Client: What is the target?

Consultant: It is a KTSC domain-containing protein from Pseudomonadota, or possibly one domain of it.

Target sequence: MTRLAFILALLFAAPWEEAETVDVKDRGLVDLAPFTCQDVTRSSVISRVCYDSESQRMLVQRHASYEQYCDVPKNAIGALLNAPSMGQYFNANIKAADHDGNRLYDCPST

Client: And where does it meet this 67-residue minibinder?

Starting sequence: MTPRERYKRILDQIDRAIADDPALKAAFAEAAKALTGEGPPKSDRQLRRYTHSMKWAAEQHGLELEQ

Structure prediction before any mutation:
């Protein structure tokens, strides 16, 4: 009477960490793994700032929505985070359009 | 007016306004560092970025600039 069954299971220990994925306006789902994110509590407008220095992409969470900005210099992140009013700095220097109405840091389509 | 002409006009006004104030010179050097990502502005888009943000920084220090 033998009931030994050897099940040799190769467990895929996927080396995954809990990757946070967010829905970015006009982009779709974006994996936050390459981003360094900082939660913001001193602004009534901005809840979170994420930056990827390799791609120079910035994500800003406003309320429940993420927005993207491209070709953002790394030092602008520090300037934003340390500004007396983060909302005023963001609106004037990152989200802004220039004198001719061209957005300063819009990401390319597609 | 071209983006380079506007850039020059704004920076010339700032340079004159801060010429005798070492603290303001340091503040504007820091503001300029925040704008660097590719070195000095060369393209029209880069010139517009620098002009816009340097004008805003000047206004934060109470300087009145002309376009």
């Amino acid at each position: 009477m033998t009931r030994l069954a050897f099940i040799l299971a190769l467990l895929f220990a996927a080396p995954w960490e809990e990757a946070e994925t967010v829905d970015v306006k006009d982009r779709g789902l974006v994996d936050l793994a390459p981003f360094t994110c900082q939660d913001v509590t001193r602004s009534s407008v901005i809840s979170r700032v994420c930056y990827d220095s390799e791609s120079q992409r910035m994500l800003v969470q406003r309320h429940a929505s993420y927005e993207q900005y491209c070709d953002v210099p790394k030092n602008a992140i520090g300037a934003l985070l340390n500004a007396p009013s983060m909302g005023q700095y963001f609106n004037a220097n990152i989200k802004a359009a220039d004198h001719d109405g061209n957005r300063l840091y819009d990401c390319p389509s597609t | 007016m071209t983006p380079r002409e506007r850039y020059k006009r704004i920076l010339d006004q700032i340079d004159r306004a801060i010429a005798d104030d070492p603290a303001l010179k340091a503040a504007f050097a820091e503001a300029a560092k925040a704008l660097t990502g590719e070195g000095p502005p060369k393209s029209d888009r880069q010139l517009r970025r620098y002009t816009h943000s340097m004008k805003w920084a000047a206004e934060q220090h109470g300087l009145e600039l002309e376009q």

Consultant: The site lies toward the target's C-terminus. The binder's third helix rests against helical target residues Tyr89, Ala92 and Asn93 and a loop that includes Asp98, His99, Leu104 and Tyr105. All structures and outcomes here are predictions, and experiments might disagree.

Client: What does valine in place of the binder's Arg48 do?

Consultant: It scores below the starting design, our incumbent. The arginine lies against target Asp98 and forms a salt bridge with it. Valine is short and uncharged, which probably explains why the binder can no longer be placed reliably.

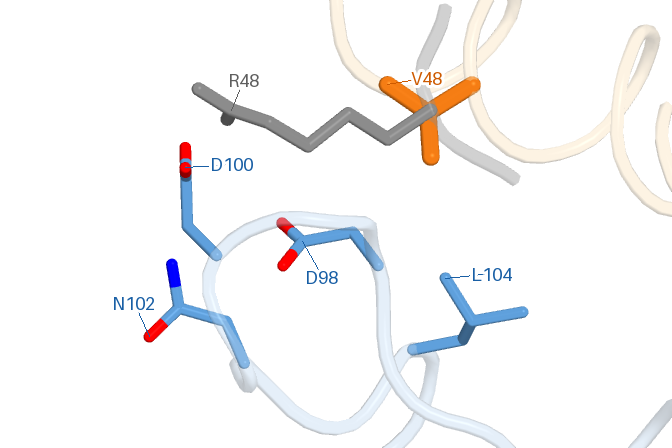
Valine in place of Arg48 near target Asp98, Asp100, Asn102 and Leu104, with the old side chain gray, the new one orange and target residues blue. Here and below, any dashes link polar atoms that lie close in one sampled model; the discussion ignores those that don't recur across predictions.

Client: And isoleucine in place of Thr36, in a binder loop?

Consultant: That design falls below the incumbent. The threonine has no lasting hold on the target, and the variant's position is uncertain, so contacts do not explain the loss.

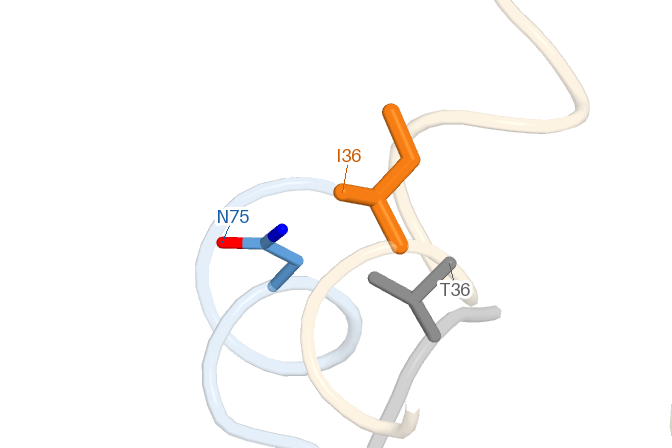
Isoleucine in place of Thr36, beside target Asn75.

Client: What about histidine in place of Arg6, in the binder's first helix?

Consultant: It scores far below the incumbent. Arginine rests against target His99, whereas the variant finds no dependable docking. Histidine may lack the reach or the positive charge suited to this acidic target loop.

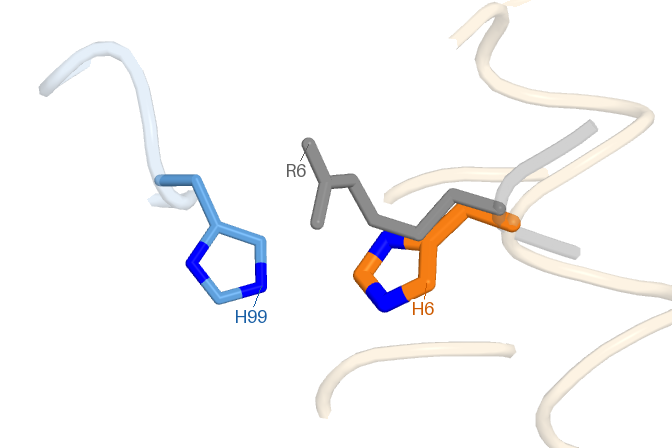
Histidine in place of Arg6, with target His99.

Client: Suppose the binder has valine in place of Arg49 and methionine in place of His52.

Consultant: The pair lands far below the incumbent. Arg49 hydrogen-bonds to the backbone of target Leu104 and lies against Leu104 and Tyr105. His52 bonds to the target's Ala92 backbone and touches its Ala96 and Leu104. Neither new side chain can donate such a bond, and the complex becomes uncertain, but the blame cannot be divided.

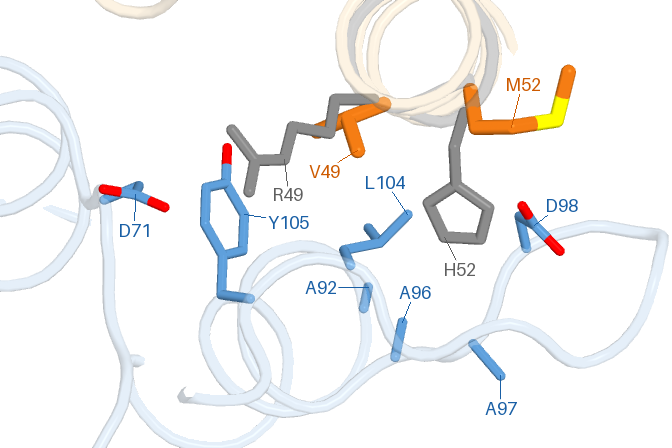
Valine in place of Arg49 and methionine in place of His52, overlaid on the earlier pose near target Ala92, Ala96, Leu104 and Tyr105.

Client: How does isoleucine in place of the binder's His52 fare alone?

Consultant: Far below the incumbent, with no trustworthy placement. Isoleucine could suit the nonpolar target residues Ala96 and Leu104, but it has neither a flat ring nor a donor for the Ala92 backbone. Hydrophobic bulk apparently is not enough.

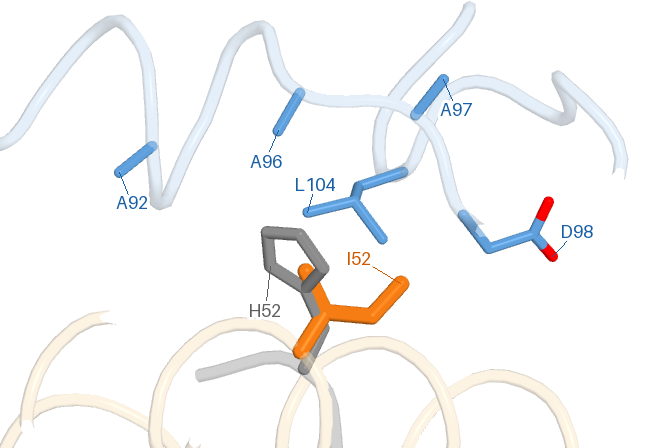
Isoleucine in place of His52, among target Ala92, Ala96 and Leu104.

Client: What about valine in place of Thr36 with lysine in place of Gln46 on the binder?

Consultant: This scores below the incumbent. Neither original residue consistently touches the target, and the variant's docking is unclear. Both replacements of Thr36 remove a hydroxyl that might help shape the loop, though the lysine could also be responsible here.

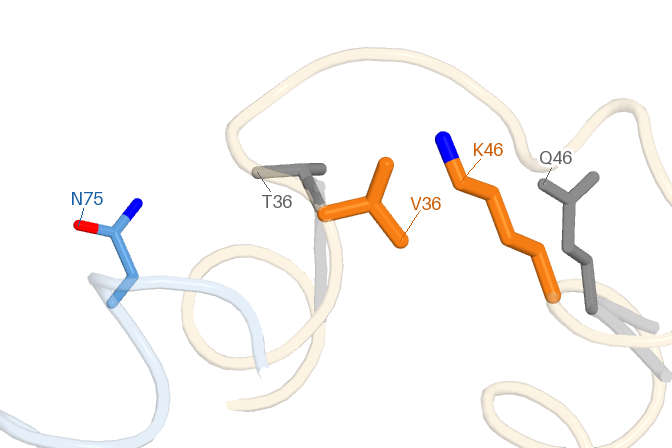
Valine in place of Thr36 and lysine in place of Gln46, with target Asn75.

Client: And histidine in place of the binder's Arg48, with methionine in place of His52?

Consultant: Together they drop far below the incumbent. They remove the arginine that pairs with target Asp98 and the ring that bonds to target Ala92, and no convincing arrangement emerges. Either substitution could contribute.

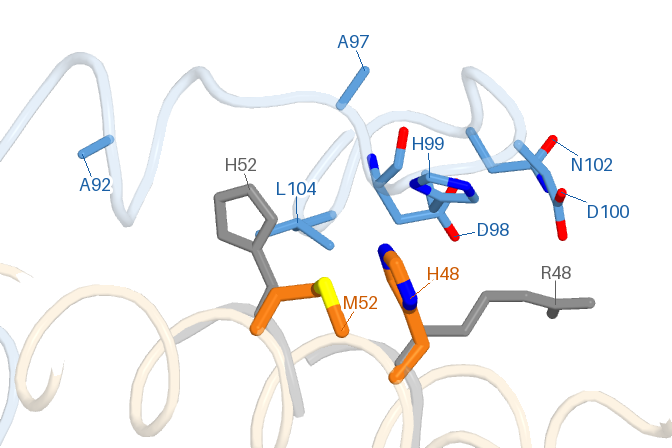
Histidine in place of Arg48 and methionine in place of His52, overlaid on the earlier pose near target Ala92, Asp98 and Leu104.

Client: What if the binder takes tryptophan in place of Arg49 and alanine in place of Gln67?

Consultant: The score is far below the incumbent's, and the binding geometry is unresolved. A rigid indole may be unable to copy arginine's bond to the target's Leu104 backbone, while alanine removes most of the side chain that meets target His99. Their effects cannot be separated.

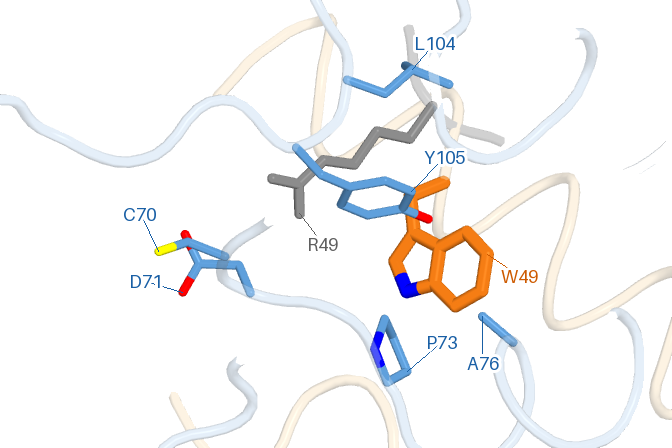
Tryptophan in place of Arg49, near target Asp71, Pro73, Leu104 and Tyr105.

Client: In the binder's second helix, what about aspartate in place of Ala29 and phenylalanine in place of Leu35?

Consultant: This design scores above the incumbent and replaces it, so both substitutions carry forward. Position 29 stays clear of the target. Leu35 only grazes target Pro73, but phenylalanine settles against it, as aromatic rings often do with proline. Binder Ala34 also gains contact with target Ala76, binder Glu38 with Pro73, and binder Thr36 makes a backbone hydrogen bond to target Asn75. This broader interface plausibly explains the gain, though neither substitution is tested alone.

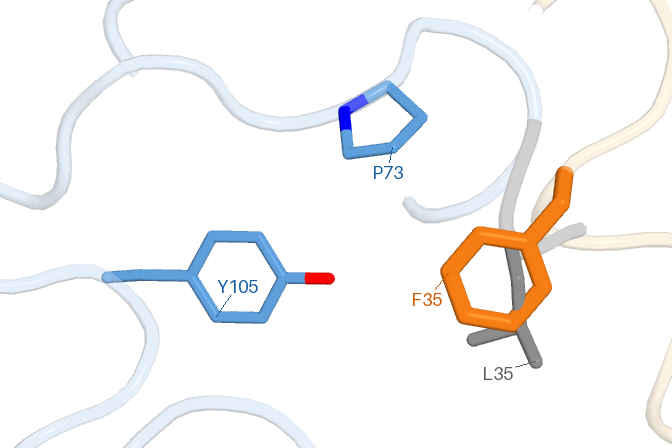
Phenylalanine in place of Leu35, with target Pro73 and Tyr105.

Client: How about methionine in place of the binder's Arg49?

Consultant: It comes out far below the new incumbent, without a credible docking. Arginine now bonds to the backbones of target Asp71 and Leu104 while lying against Leu104 and Tyr105. Methionine offers a flexible chain but no donors, which suggests that arginine's charged, hydrogen-bonding tip matters.

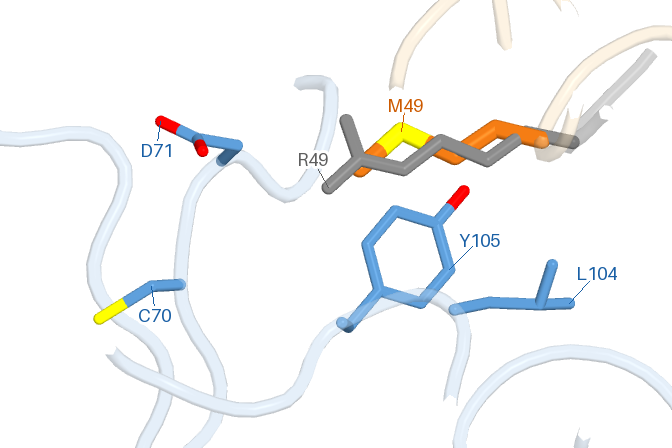
Methionine in place of Arg49, near target Cys70, Asp71, Leu104 and Tyr105.

Client: And tyrosine in place of the binder's His52?

Consultant: The design scores far below the incumbent, and its placement is doubtful. Tyrosine has a ring and a donor, but its hydroxyl sits farther out and may miss the target's Ala92 backbone. Taken with isoleucine and methionine, this points to a need for histidine's particular size and bonding geometry.

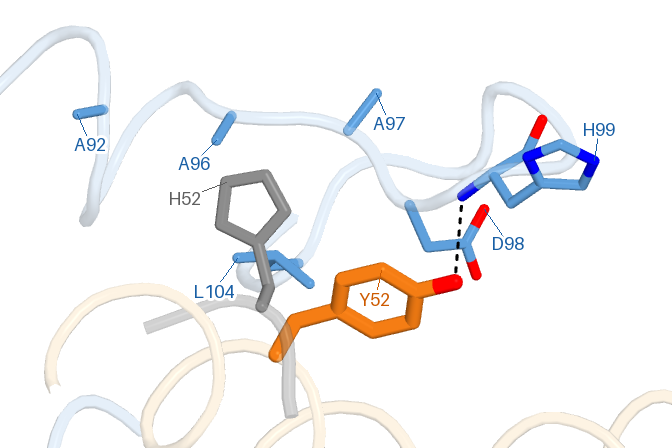
Tyrosine in place of His52, near target Ala92, Ala96, Asp98 and Leu104.

Client: What does threonine in place of the binder's Lys55 do?

Consultant: It scores above the incumbent and is kept. Neither side chain engages the target consistently. Elsewhere, binder Arg6 gains a hydrogen bond to target His99, and binder Arg45 loses one to the target's Asp106 backbone. The benefit seems indirect, and the contacts leave its cause open.

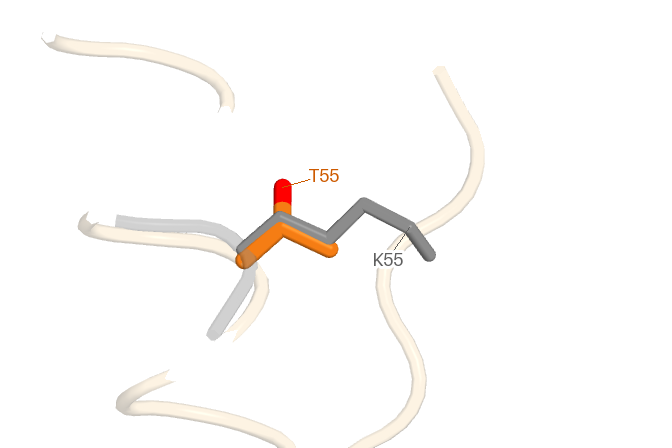
Threonine in place of Lys55, with no target residue near enough to draw.

Client: What about arginine in place of the binder's Ala34?

Consultant: That puts the design far below the incumbent. The alanine nestles against target Ala76, close enough for their backbones to hydrogen-bond. The variant has no reliable placement, probably because so tight an approach leaves little room for arginine.

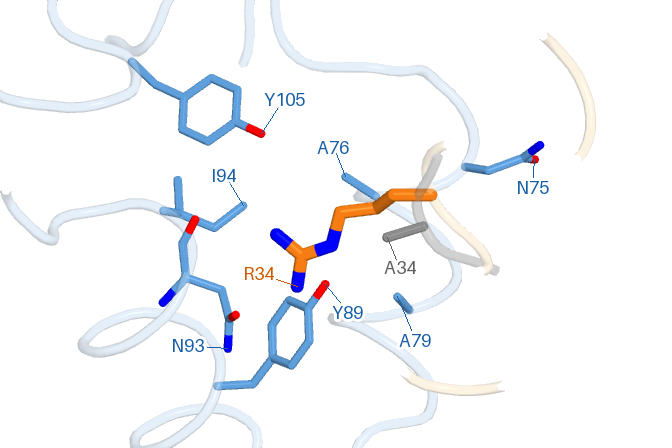
Arginine in place of Ala34, overlaid on the earlier pose near target Asn75, Ala76, Ala79 and Tyr89.

Client: And asparagine in place of the binder's Arg45?

Consultant: It rises above the incumbent and takes over. Arg45 forms a salt bridge with target Asp71, whereas asparagine makes no persistent contact, and binder Arg49 also loses its bond to the Asp71 backbone. These losses do not explain a gain, but they suggest that the Asp71 contacts are dispensable.

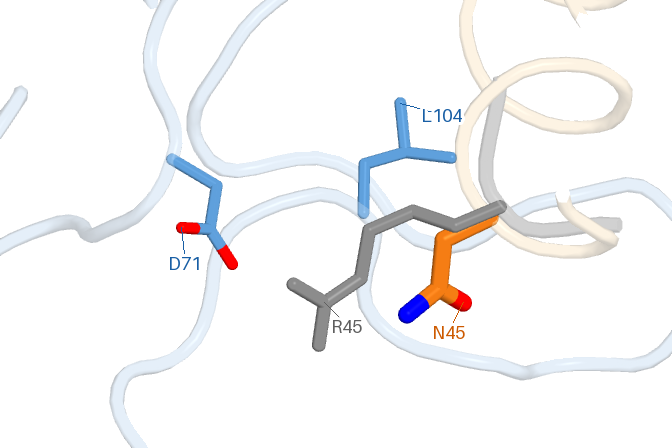
Asparagine in place of Arg45, with target Asp71 and Leu104.

Client: Suppose the binder has aspartate in place of Glu38 and leucine in place of Ser53.

Consultant: The combination scores below the incumbent. The shorter aspartate only brushes target Pro73, where glutamate rests against it. Leucine contacts target Tyr89 and Asn93 but gives up serine's hydrogen bond to Asn93. Either loss might outweigh the added nonpolar contact.

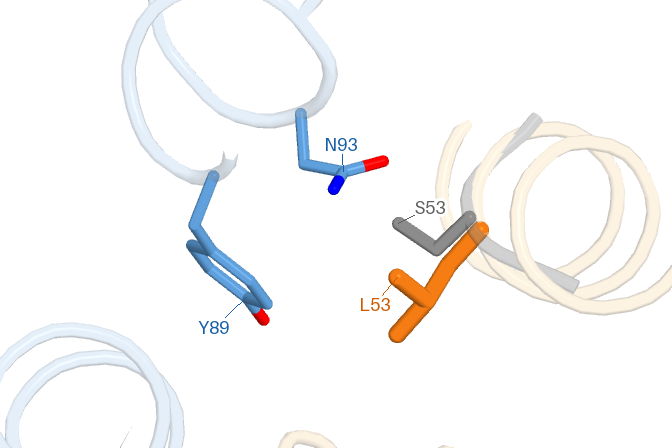
Leucine in place of Ser53, with target Tyr89 and Asn93.

Client: What about glutamine in place of the binder's Glu38?

Consultant: It scores about level with the incumbent, which stays. Glutamine lies against target Pro73 as glutamate does, and binder Arg49 gains a salt bridge with target Asp71 to no evident benefit. Length may matter more than charge at position 38.

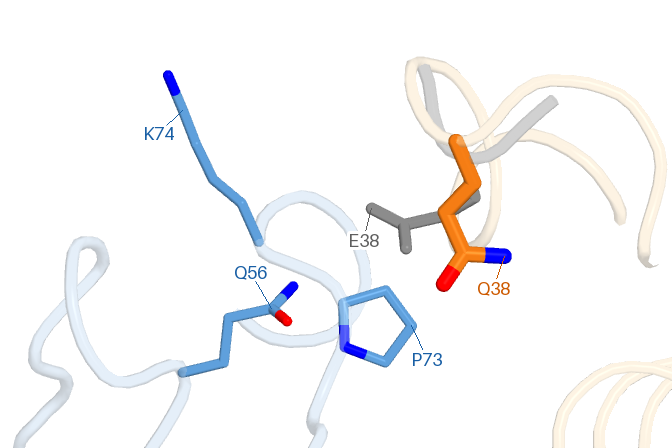
Glutamine in place of Glu38, near target Gln56, Pro73 and Lys74.

Client: Which design is best overall?

Consultant: The one whose binder carries Asp29, Phe35, Asn45 and Thr55. It scores far above the start, and its interface is predicted with confidence.

Final sequence: MTPRERYKRILDQIDRAIADDPALKAAFDEAAKAFTGEGPPKSDNQLRRYTHSMTWAAEQHGLELEQ

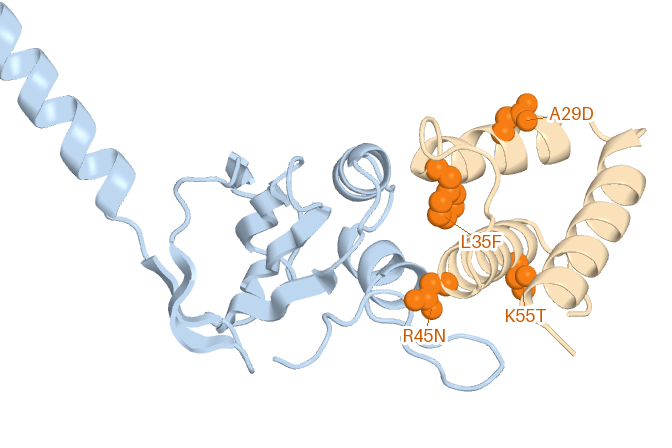
The final complex, with the target pale blue, the binder pale orange and side chains that differ from the start as orange spheres.

Client: So what does this target want from a binder?

Consultant: The predictions favor three binder arginines along the target's loop: Arg48 pairing with Asp98, Arg49 bonding to the Leu104 backbone, and Arg6, which finally pairs with Asp100. They also favor a compact, polar ring at binder position 52, where histidine bonds to the target's Ala92 backbone. Binder Ser53 bonds to target Asn93, and binder Trp56 covers target Tyr89, Ala92 and Asn93, though the serine is never varied alone and the tryptophan never at all.

A second patch appears to want a small residue at binder position 34 against target Ala76, an aromatic ring at 35 against target Pro73, and glutamate or glutamine at 38, with Thr36 retained. The predictions argue against bulk at 34, against replacing His52, and against trading those three arginines for shorter or nonpolar side chains. Extra salt bridges to target Asp71 bring no predicted advantage.